The surface that the starting nanobody covered on its target, a bacterial 2'-5' RNA ligase family protein, combined flexible-looking loops with the faces of several strands. It offered aromatic rings, aliphatic side chains and prolines to pack against, along with a few polar and charged groups. All structures and binding effects described here were computed rather than measured, and they may be mistaken.

Target sequence: MGKDVFVILNFGSETEDYLKEVVKDSFPIYDLLSKPHLTLVHYPKINLKKLIRHTDEFMKTRQGLEIVLKVNRLEYLTLETVVCFPDFSSDLLKLYRDYTEKFKDKAEFYTTEDEWKPHITLYKGPASQIIMNNLTENFRPFKVRLKKIELSVNNKGNFEIVYSKEF

Starting nanobody sequence: EVQLVESGGGLVQPGGSLRLSCTTSTSIFDKYIFGWYRQAPGKQRELVASIINERYIIYADSMKGRFTISRDNARNTVFLEMNNLTTEDTAVYYCNAVLKGNLYPGGDYWGQGTQVTVSS

Modelled complex:
């Protein structure tokens, strides 16, 4: 039985706290239920045990890997979704390619290589125009360091981290 | 899964009023941000109004003063009261729900839409 799994990159608590406060400064009544992250790939239906094994093997040769991303642009990803985009990173693209090769045929369309636009979601909701306007007035480029790779299983909108490993 | 069902659309003359309803299937109604959007033929879907709670309501500028969004937590229903309608308000109106604080794809739901036609 296949699972709906997001393979995500996380930045550690310092960056997470910063990003949460950026949105909260613009929209004080809004509390985040999930942490900011960068989705490497989405698998709508995949064997979880095989994916965990792949991820663990993938990480064996990547302990201590340093990837720093420069984030300088706010955009709408969709009508309801405000994101920020990192600058192009050949290191990130290589990480993506190395990871996704094994289960290439399982990737959701917008996380396939030709469609993938790496991003960090800041807000989802009907008030996205208000959030975007407020953020645009105060936005400053920043850097993030990749800290972890995690597997997040979606069970009907409830997300659970079932694997987590530091670089 | 959240299902949203809009109702209350129809044909109305300029200057008239309509009340749209959006009933949801979820027992955790208060965990969602609700909005009304509309889409006229050949146009992009646009926000009409959004309600986070009774104290935080947002209207698109052109709807200010004419439209009122509200919610009834006991009935799991969101309303849009539309007054002083003009032919430019003719569109399909969609109810939308987004799980508060969610940063993953998904957790956003749309109804099938209800047609509002303003015509002499």
């Amino acid at each position: 039985m296949g699972k709906d799994v997001f393979v995500i990159l996380n930045f550690g608590s310092e960056t997470e706290d910063y990003l949460k406060e950026v949105v909260k400064d613009s929209f004080p009544i809004y509390d985040l239920l999930s942490k900011p992250h960068l989705t490497l790939v989405h698998y709508p239906k995949i064997n979880l045990k095989k994916l965990i094994r792949h991820t663990d093997e993938f990480m064996k040769t990547r302990q201590g890997l340093e990837i720093v991303l420069k984030v300088n642009r706010l955009e709408y990803l969709t009508l309801e979704t405000v994101v920020c985009f990192p600058d192009f990173s050949s290191d990130l693209l290589k990480l993506y390619r190395d990871y996704t090769e094994k289960f290439k045929d399982k990737a959701e369309f917008y996380t396939t290589e030709d469609e993938w636009k790496p991003h960090i979601t800041l807000y989802k909701g009907p008030a996205s125009q208000i959030i975007m306007n407020n953020l645009t007035e105060n936005f400053r480029p920043f850097k993030v360091r990749l800290k972890k790779i995690e597997l997040s299983v979606n069970n009907k909108g409830n997300f659970e981290i079932v694997y987590s490993k530091e670089f | 899964e959240v299902q949203l069902v809009e109702s209350g659309g129809g044909l109305v003359q300029p200057g008239g009023s309509l009340r749209l309803s959006c009933t949801t299937s979820t027992s955790i109604f208060d965990k969602y941000i609700f909005g009304w959007y509309r889409q006229a033929p050949g146009k992009q879907r646009e926000l009409v109004a959004s309600i986070i709670n009774e104290r935080y309501i947002i209207y698109a500028d052109s709807m200010k003063g004419r439209f009122t969004i509200s919610r009834d937590n006991a009935r799991n229903t969101v309303f849009l009261e539309m007054n002083n309608l003009t032919t430019e308000d003719t569109a399909v109106y969609y109810c939308n729900a987004v799980l508060k604080g969610n940063l993953y794809p998904g957790g956003d739901y749309w109804g099938q839409g209800t047609q509002v036609t303003v015509s002499s």

Residues are numbered sequentially along each chain, not by an antibody numbering scheme. At the start, the binder's CDR3 reached target residues around F6, H37 and K124, its CDR2 lay against target F27 and I29, and CDR1, CDR2 and framework residues gathered around target P126. Each step tested a mutation on the current lead, the best design up to that point.

## Step 1: L103E

L103E, in CDR3, decreased predicted affinity. The binder's leucine had packed against target L32, P36, T121 and L122, while its backbone formed a hydrogen bond with target S34. The glutamate variant could not be placed on the target with confidence, so its contacts were unknown. A likely explanation is that a charged carboxylate gives up favorable interactions with water when it enters such a largely nonpolar site. The starting design remained the current lead.

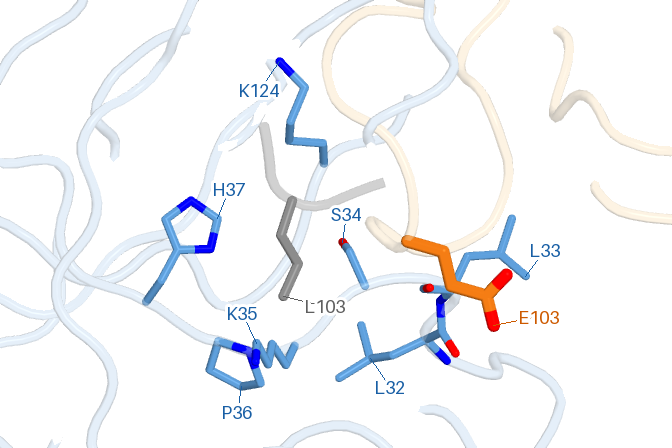
L103E laid onto the earlier design's pose near target L32, S34 and P36, with the old side chain in gray, the new one in orange and target residues in blue. Only one of the repeated predictions is pictured each time, with dashes for its possible hydrogen bonds; a bond that most other predictions lack is treated as absent in the text.

## Step 2: I33V

With I33V, in CDR1, predicted affinity stayed about the same. Isoleucine had touched target Y30 and P126, whereas valine, shorter by a carbon, reached only P126. Elsewhere, packing against target K124 passed from binder V98 to binder D108. The contact with Y30 therefore seemed to contribute little from this position. The mutation was not kept.

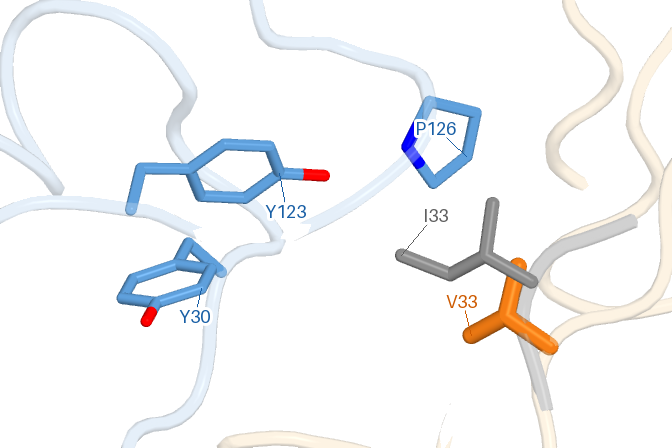
I33V with target Y30, Y123 and P126.

## Step 3: G35A

Predicted affinity increased with G35A, also in CDR1. Glycine, which has no side chain, had only grazed target P126, but the methyl group of alanine packed against the proline ring. This suggested that a small gap had been filled with nonpolar surface.

Other contacts shifted too. Binder Y37 lost its packing on target L79, and binder V98 lost its packing on target K124. Binder D108 also no longer sat close to target E80, which may have eased repulsion between their negative charges. The G35A design became the current lead.

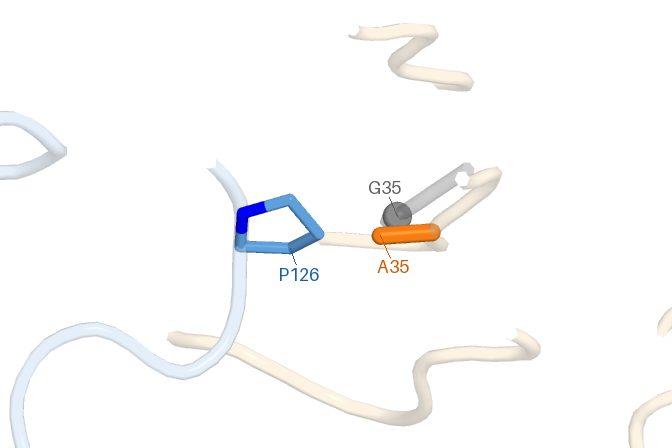
G35A with target P126.

## Step 4: L103I

L103I caused a large decrease in predicted affinity. Leucine had been nestled among target L32, P36, T121 and L122, and with isoleucine no reliable binding pose emerged. These amino acids have the same size and similar hydrophobicity, but isoleucine branches closer to the backbone, which changes its outline and restricts its conformations. Taken with L103E, this suggested that the site depended on leucine's shape and that nonpolar character alone was not enough. Leucine stayed.

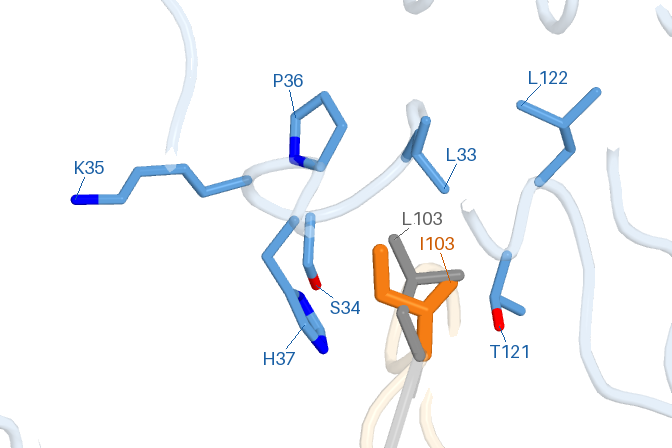
L103I with target residues including P36, T121 and L122.

## Step 5: E54D

E54D, in CDR2, left predicted affinity essentially unchanged. Neither glutamate nor aspartate made a persistent contact with the target. The mutation preserved the negative charge and merely shortened a side chain outside the interface, so there was little for it to alter. The current lead kept E54.

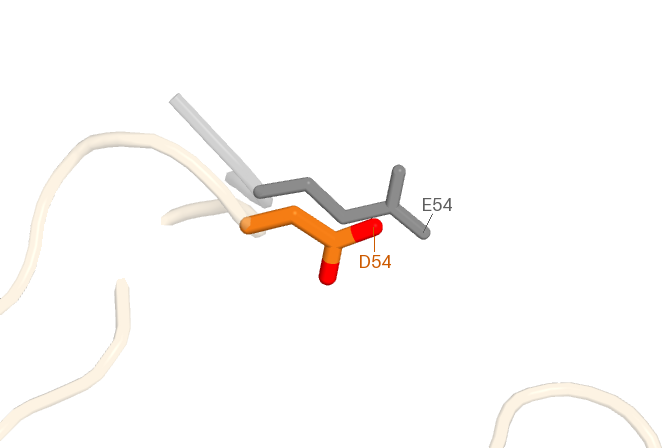
E54D, with no target residue close enough to be drawn.

## Step 6: G106D

Predicted affinity decreased sharply with G106D, in CDR3. In the current lead, the backbone of this glycine formed a hydrogen bond with target K124. An aspartate near a lysine might look attractive, but the variant yielded no trustworthy pose. Glycine can adopt backbone angles and fit into spaces that other residues cannot, so the added side chain may have distorted the loop or crowded the target. The mutation was discarded.

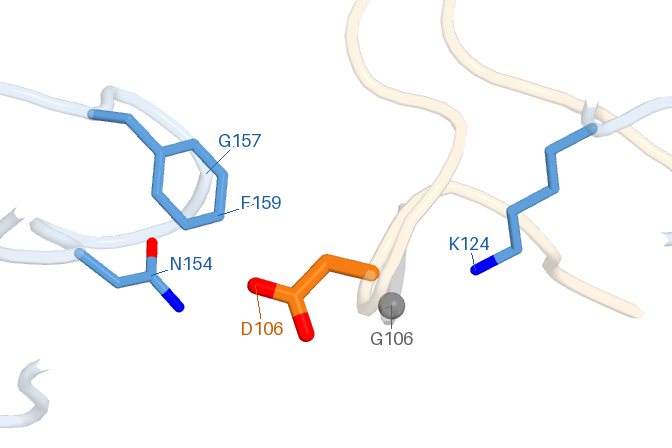
G106D laid onto the earlier design's pose, with target K124, N154, G157 and F159.

## Step 7: Y104S

Y104S, in CDR3, also brought a large decrease in predicted affinity. The tyrosine had packed against target F6, H37, S152 and F159. It had also formed a hydrogen bond with S152 and, through its backbone, with target K124. The serine variant's position on the target was uncertain. Serine retains a hydroxyl group, but holds it much closer to the backbone and has no ring, so it probably could neither fill this aromatic site nor reach S152. Tyrosine was retained.

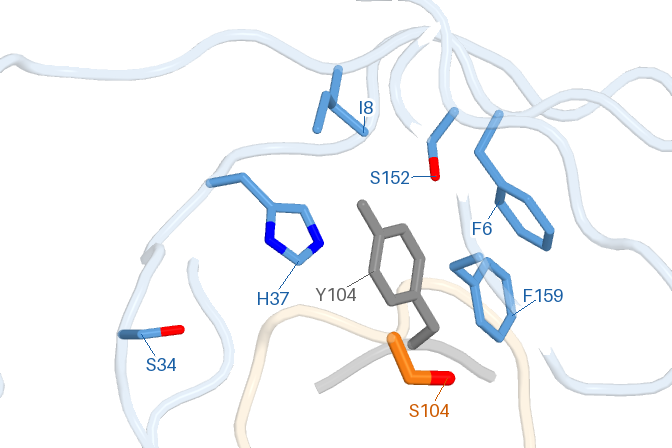
Y104S with target residues including F6, H37, S152 and F159.

## Step 8: N53Y

N53Y, in CDR2, decreased predicted affinity. Asparagine had only brushed target I29, and the larger tyrosine packed against it. However, binder I33 lost its contact with target Y30, binder L103 lost its contact with target L122, and binder D108 came close to the like charge of target E80 again. The bulky ring may have nudged the binder into a poorer overall fit, a reminder that a new local contact has to be weighed against changes across the interface. The current lead was unchanged.

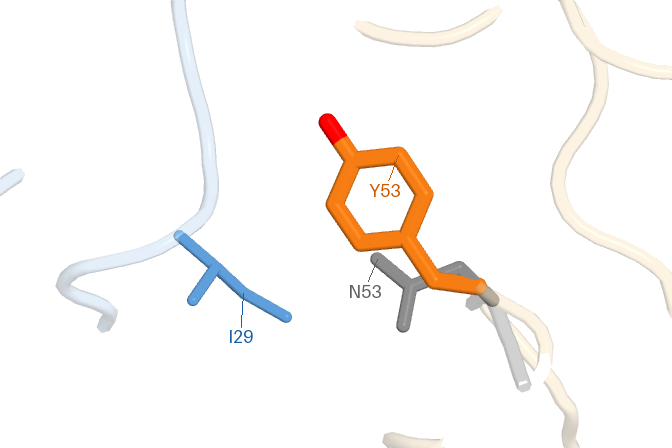
N53Y with target I29.

## Step 9: Y104P

Under Y104P, predicted affinity decreased steeply. The mutation removed the ring that had lain against target F6, H37 and F159, together with the hydroxyl directed at target S152, and no dependable pose was found. Proline also constrains the backbone and lacks an amide hydrogen, which could have disturbed the loop beside target K124. Since serine had fared similarly, the simplest inference was that this site needed tyrosine's long aromatic side chain. Y104 stayed in place.

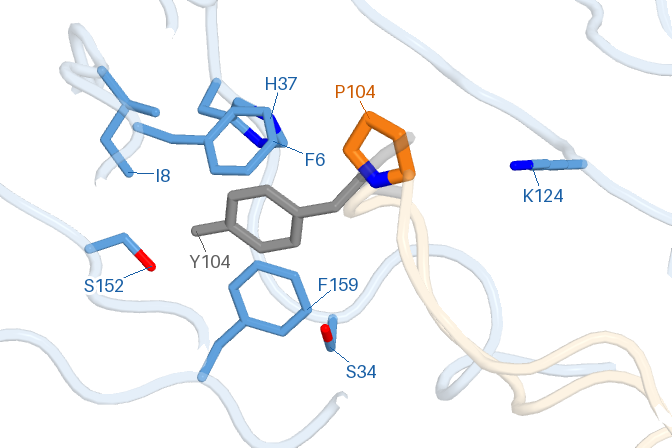
Y104P with target residues including F6, H37, K124, S152 and F159.

## Step 10: I52S

I52S, in CDR2, made no appreciable difference to predicted affinity. Isoleucine had packed against target F27 and I29, while serine kept only the contact with I29. Trading a hydrophobic side chain for a small polar one might have been expected to cost something here, so isoleucine's full bulk was apparently dispensable. The mutation was not carried forward.

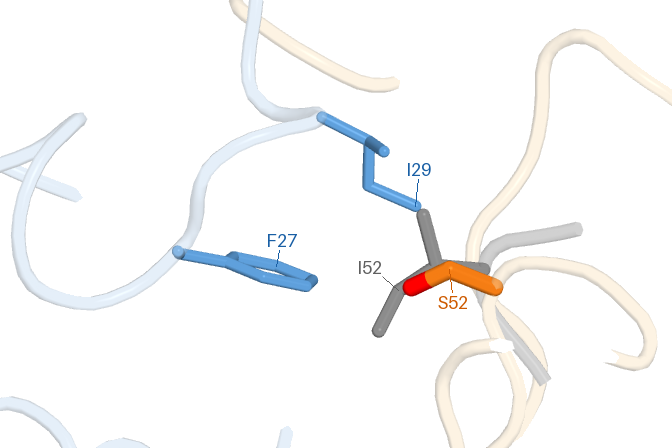
I52S with target F27 and I29.

## Step 11: Y56F

A large decrease in predicted affinity followed Y56F, in CDR2. The tyrosine had rested on target F27 and I29, and the phenylalanine variant could not be positioned confidently. The mutation removed only a hydroxyl group, and no hydrogen bond to the target had been seen for it, so the contacts did not explain the size of the effect. The current lead kept its tyrosine.

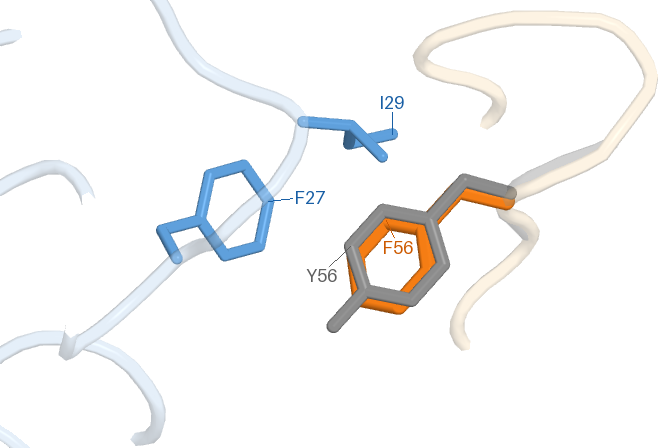
Y56F laid onto the earlier design's pose, with target F27 and I29.

## Step 12: K100L

K100L, in CDR3, increased predicted affinity. Lysine had made only glancing contact with target Y30 and L33, whereas leucine packed against Y30. An uncharged, branched side chain plausibly suited the aromatic ring better than a flexible, charged one. Binder Y56 also gained packing on target P28, and the gain came despite binder D108 again approaching target E80. The current lead now carried G35A+K100L.

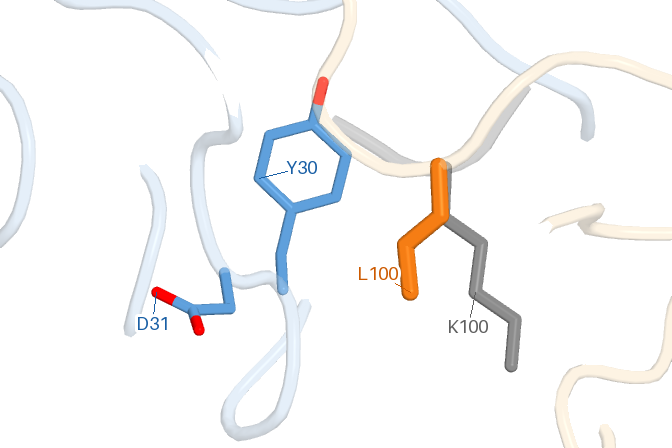
K100L with target Y30 and D31.

## Step 13: Y59R

Predicted affinity decreased with Y59R, in CDR2. Neither tyrosine nor arginine had any lasting contact with the target, so direct interactions offered no explanation. An effect on the nanobody's own structure or charge was possible but unconfirmed. Y59 was retained.

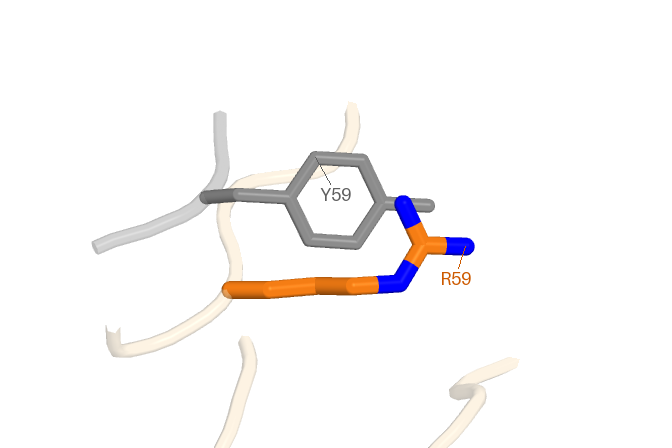
Y59R, with no target residue near enough to be drawn.

## Step 14: A35L

A35L decreased predicted affinity by a wide margin. Alanine had packed against target P126, and the leucine variant had no convincing pose. Together with the earlier glycine, this pointed to a space with a narrow size limit: glycine seemed to leave it empty, alanine to fill it and leucine to overfill it. Alanine remained in the current lead.

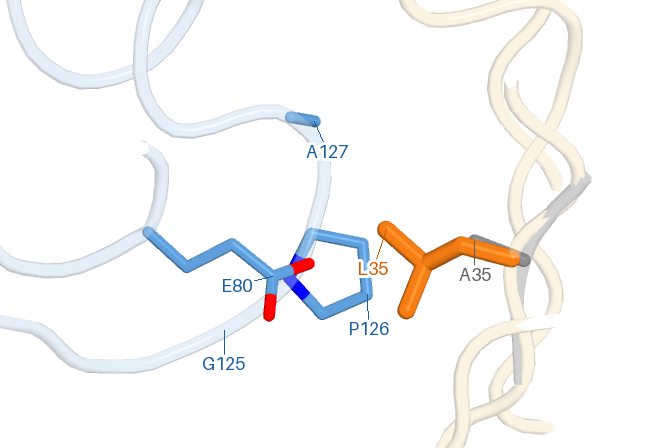
A35L laid onto the earlier design's pose, with target E80, G125, P126 and A127.

## Step 15: L100Q

L100Q produced a decrease in predicted affinity. Glutamine still packed against target Y30, and the backbone of neighboring binder G101 gained a hydrogen bond to that residue, but binder Y56 lost its contact with target P28. Leucine had now outperformed both lysine and glutamine, which suggested a preference for a nonpolar side chain here, perhaps partly through its influence on how the rest of the binder sat. L100 was kept.

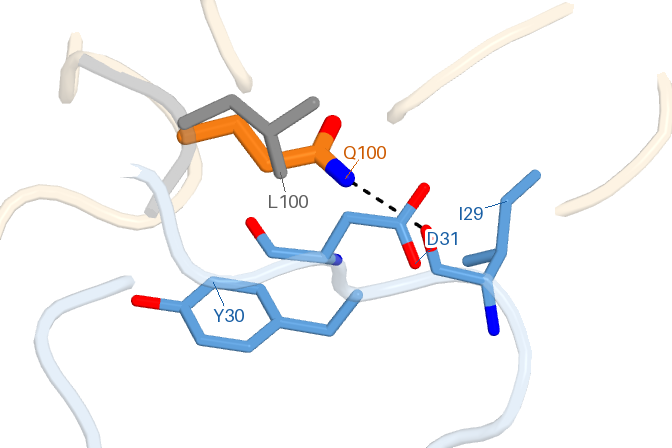
L100Q with target I29, Y30 and D31.

## Step 16: I52V

With I52V, predicted affinity increased. Valine packed against target F27 and I29 just as isoleucine had, so the contacts alone did not account for the gain. One reading, consistent with the neutral result for serine, was that a smaller side chain fitted more comfortably, and that valine achieved this while still reaching F27. Serine had been tested before K100L, however, so the comparison was imperfect. I52V joined the current lead.

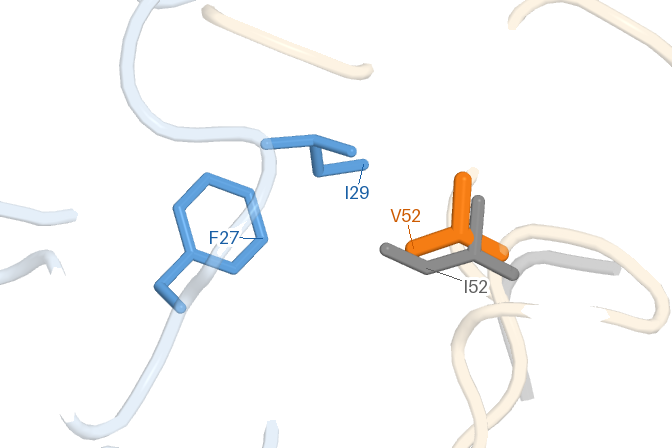
I52V with target F27 and I29.

## The final design

The best design overall carried G35A+I52V+K100L. Its predicted affinity showed a large increase over the start, although its interface was modelled with only moderate confidence. In that model, binder Y37 and N96 formed hydrogen bonds with target E80. L100 no longer showed a steady contact with Y30, which left the reason for its benefit uncertain.

Final nanobody sequence: EVQLVESGGGLVQPGGSLRLSCTTSTSIFDKYIFAWYRQAPGKQRELVASIVNERYIIYADSMKGRFTISRDNARNTVFLEMNNLTTEDTAVYYCNAVLLGNLYPGGDYWGQGTQVTVSS

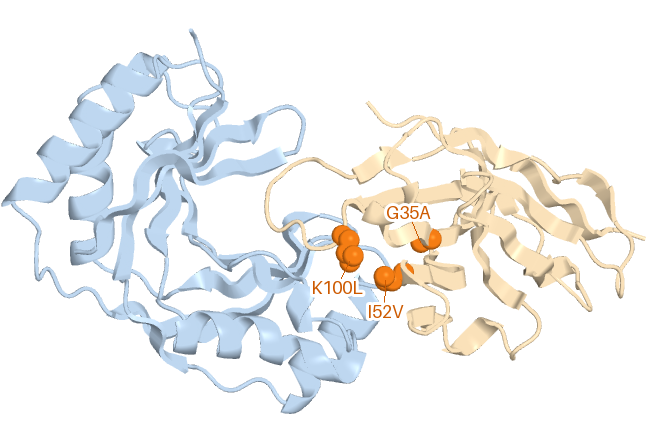
The whole final complex, with the target in pale blue, the binder in pale orange and the side chains that differ from the start as orange spheres.

## What this target wants from a binder

The predictions favored a CDR3 with leucine at 103 against target P36 and T121, tyrosine at 104 among target F6, H37, S152 and F159, and glycine at 106 beside target K124. Every replacement tried at these positions lowered predicted affinity. Binder D108 formed a salt bridge with K124, though it was never varied.

Around that core, the predictions favored modest nonpolar side chains: alanine at 35 against target P126, valine at 52 against target F27 and I29, and leucine at 100. They also favored keeping tyrosine at 56 and 59, for reasons the contacts left unclear, while conservative changes at 33 and 54 mattered little. They argued against bulk at 35 or 53, acidic residues at 103 or 106, polar side chains at 100, and the assumption that a close chemical relative, such as isoleucine at 103 or phenylalanine at 56, would be a safe substitute.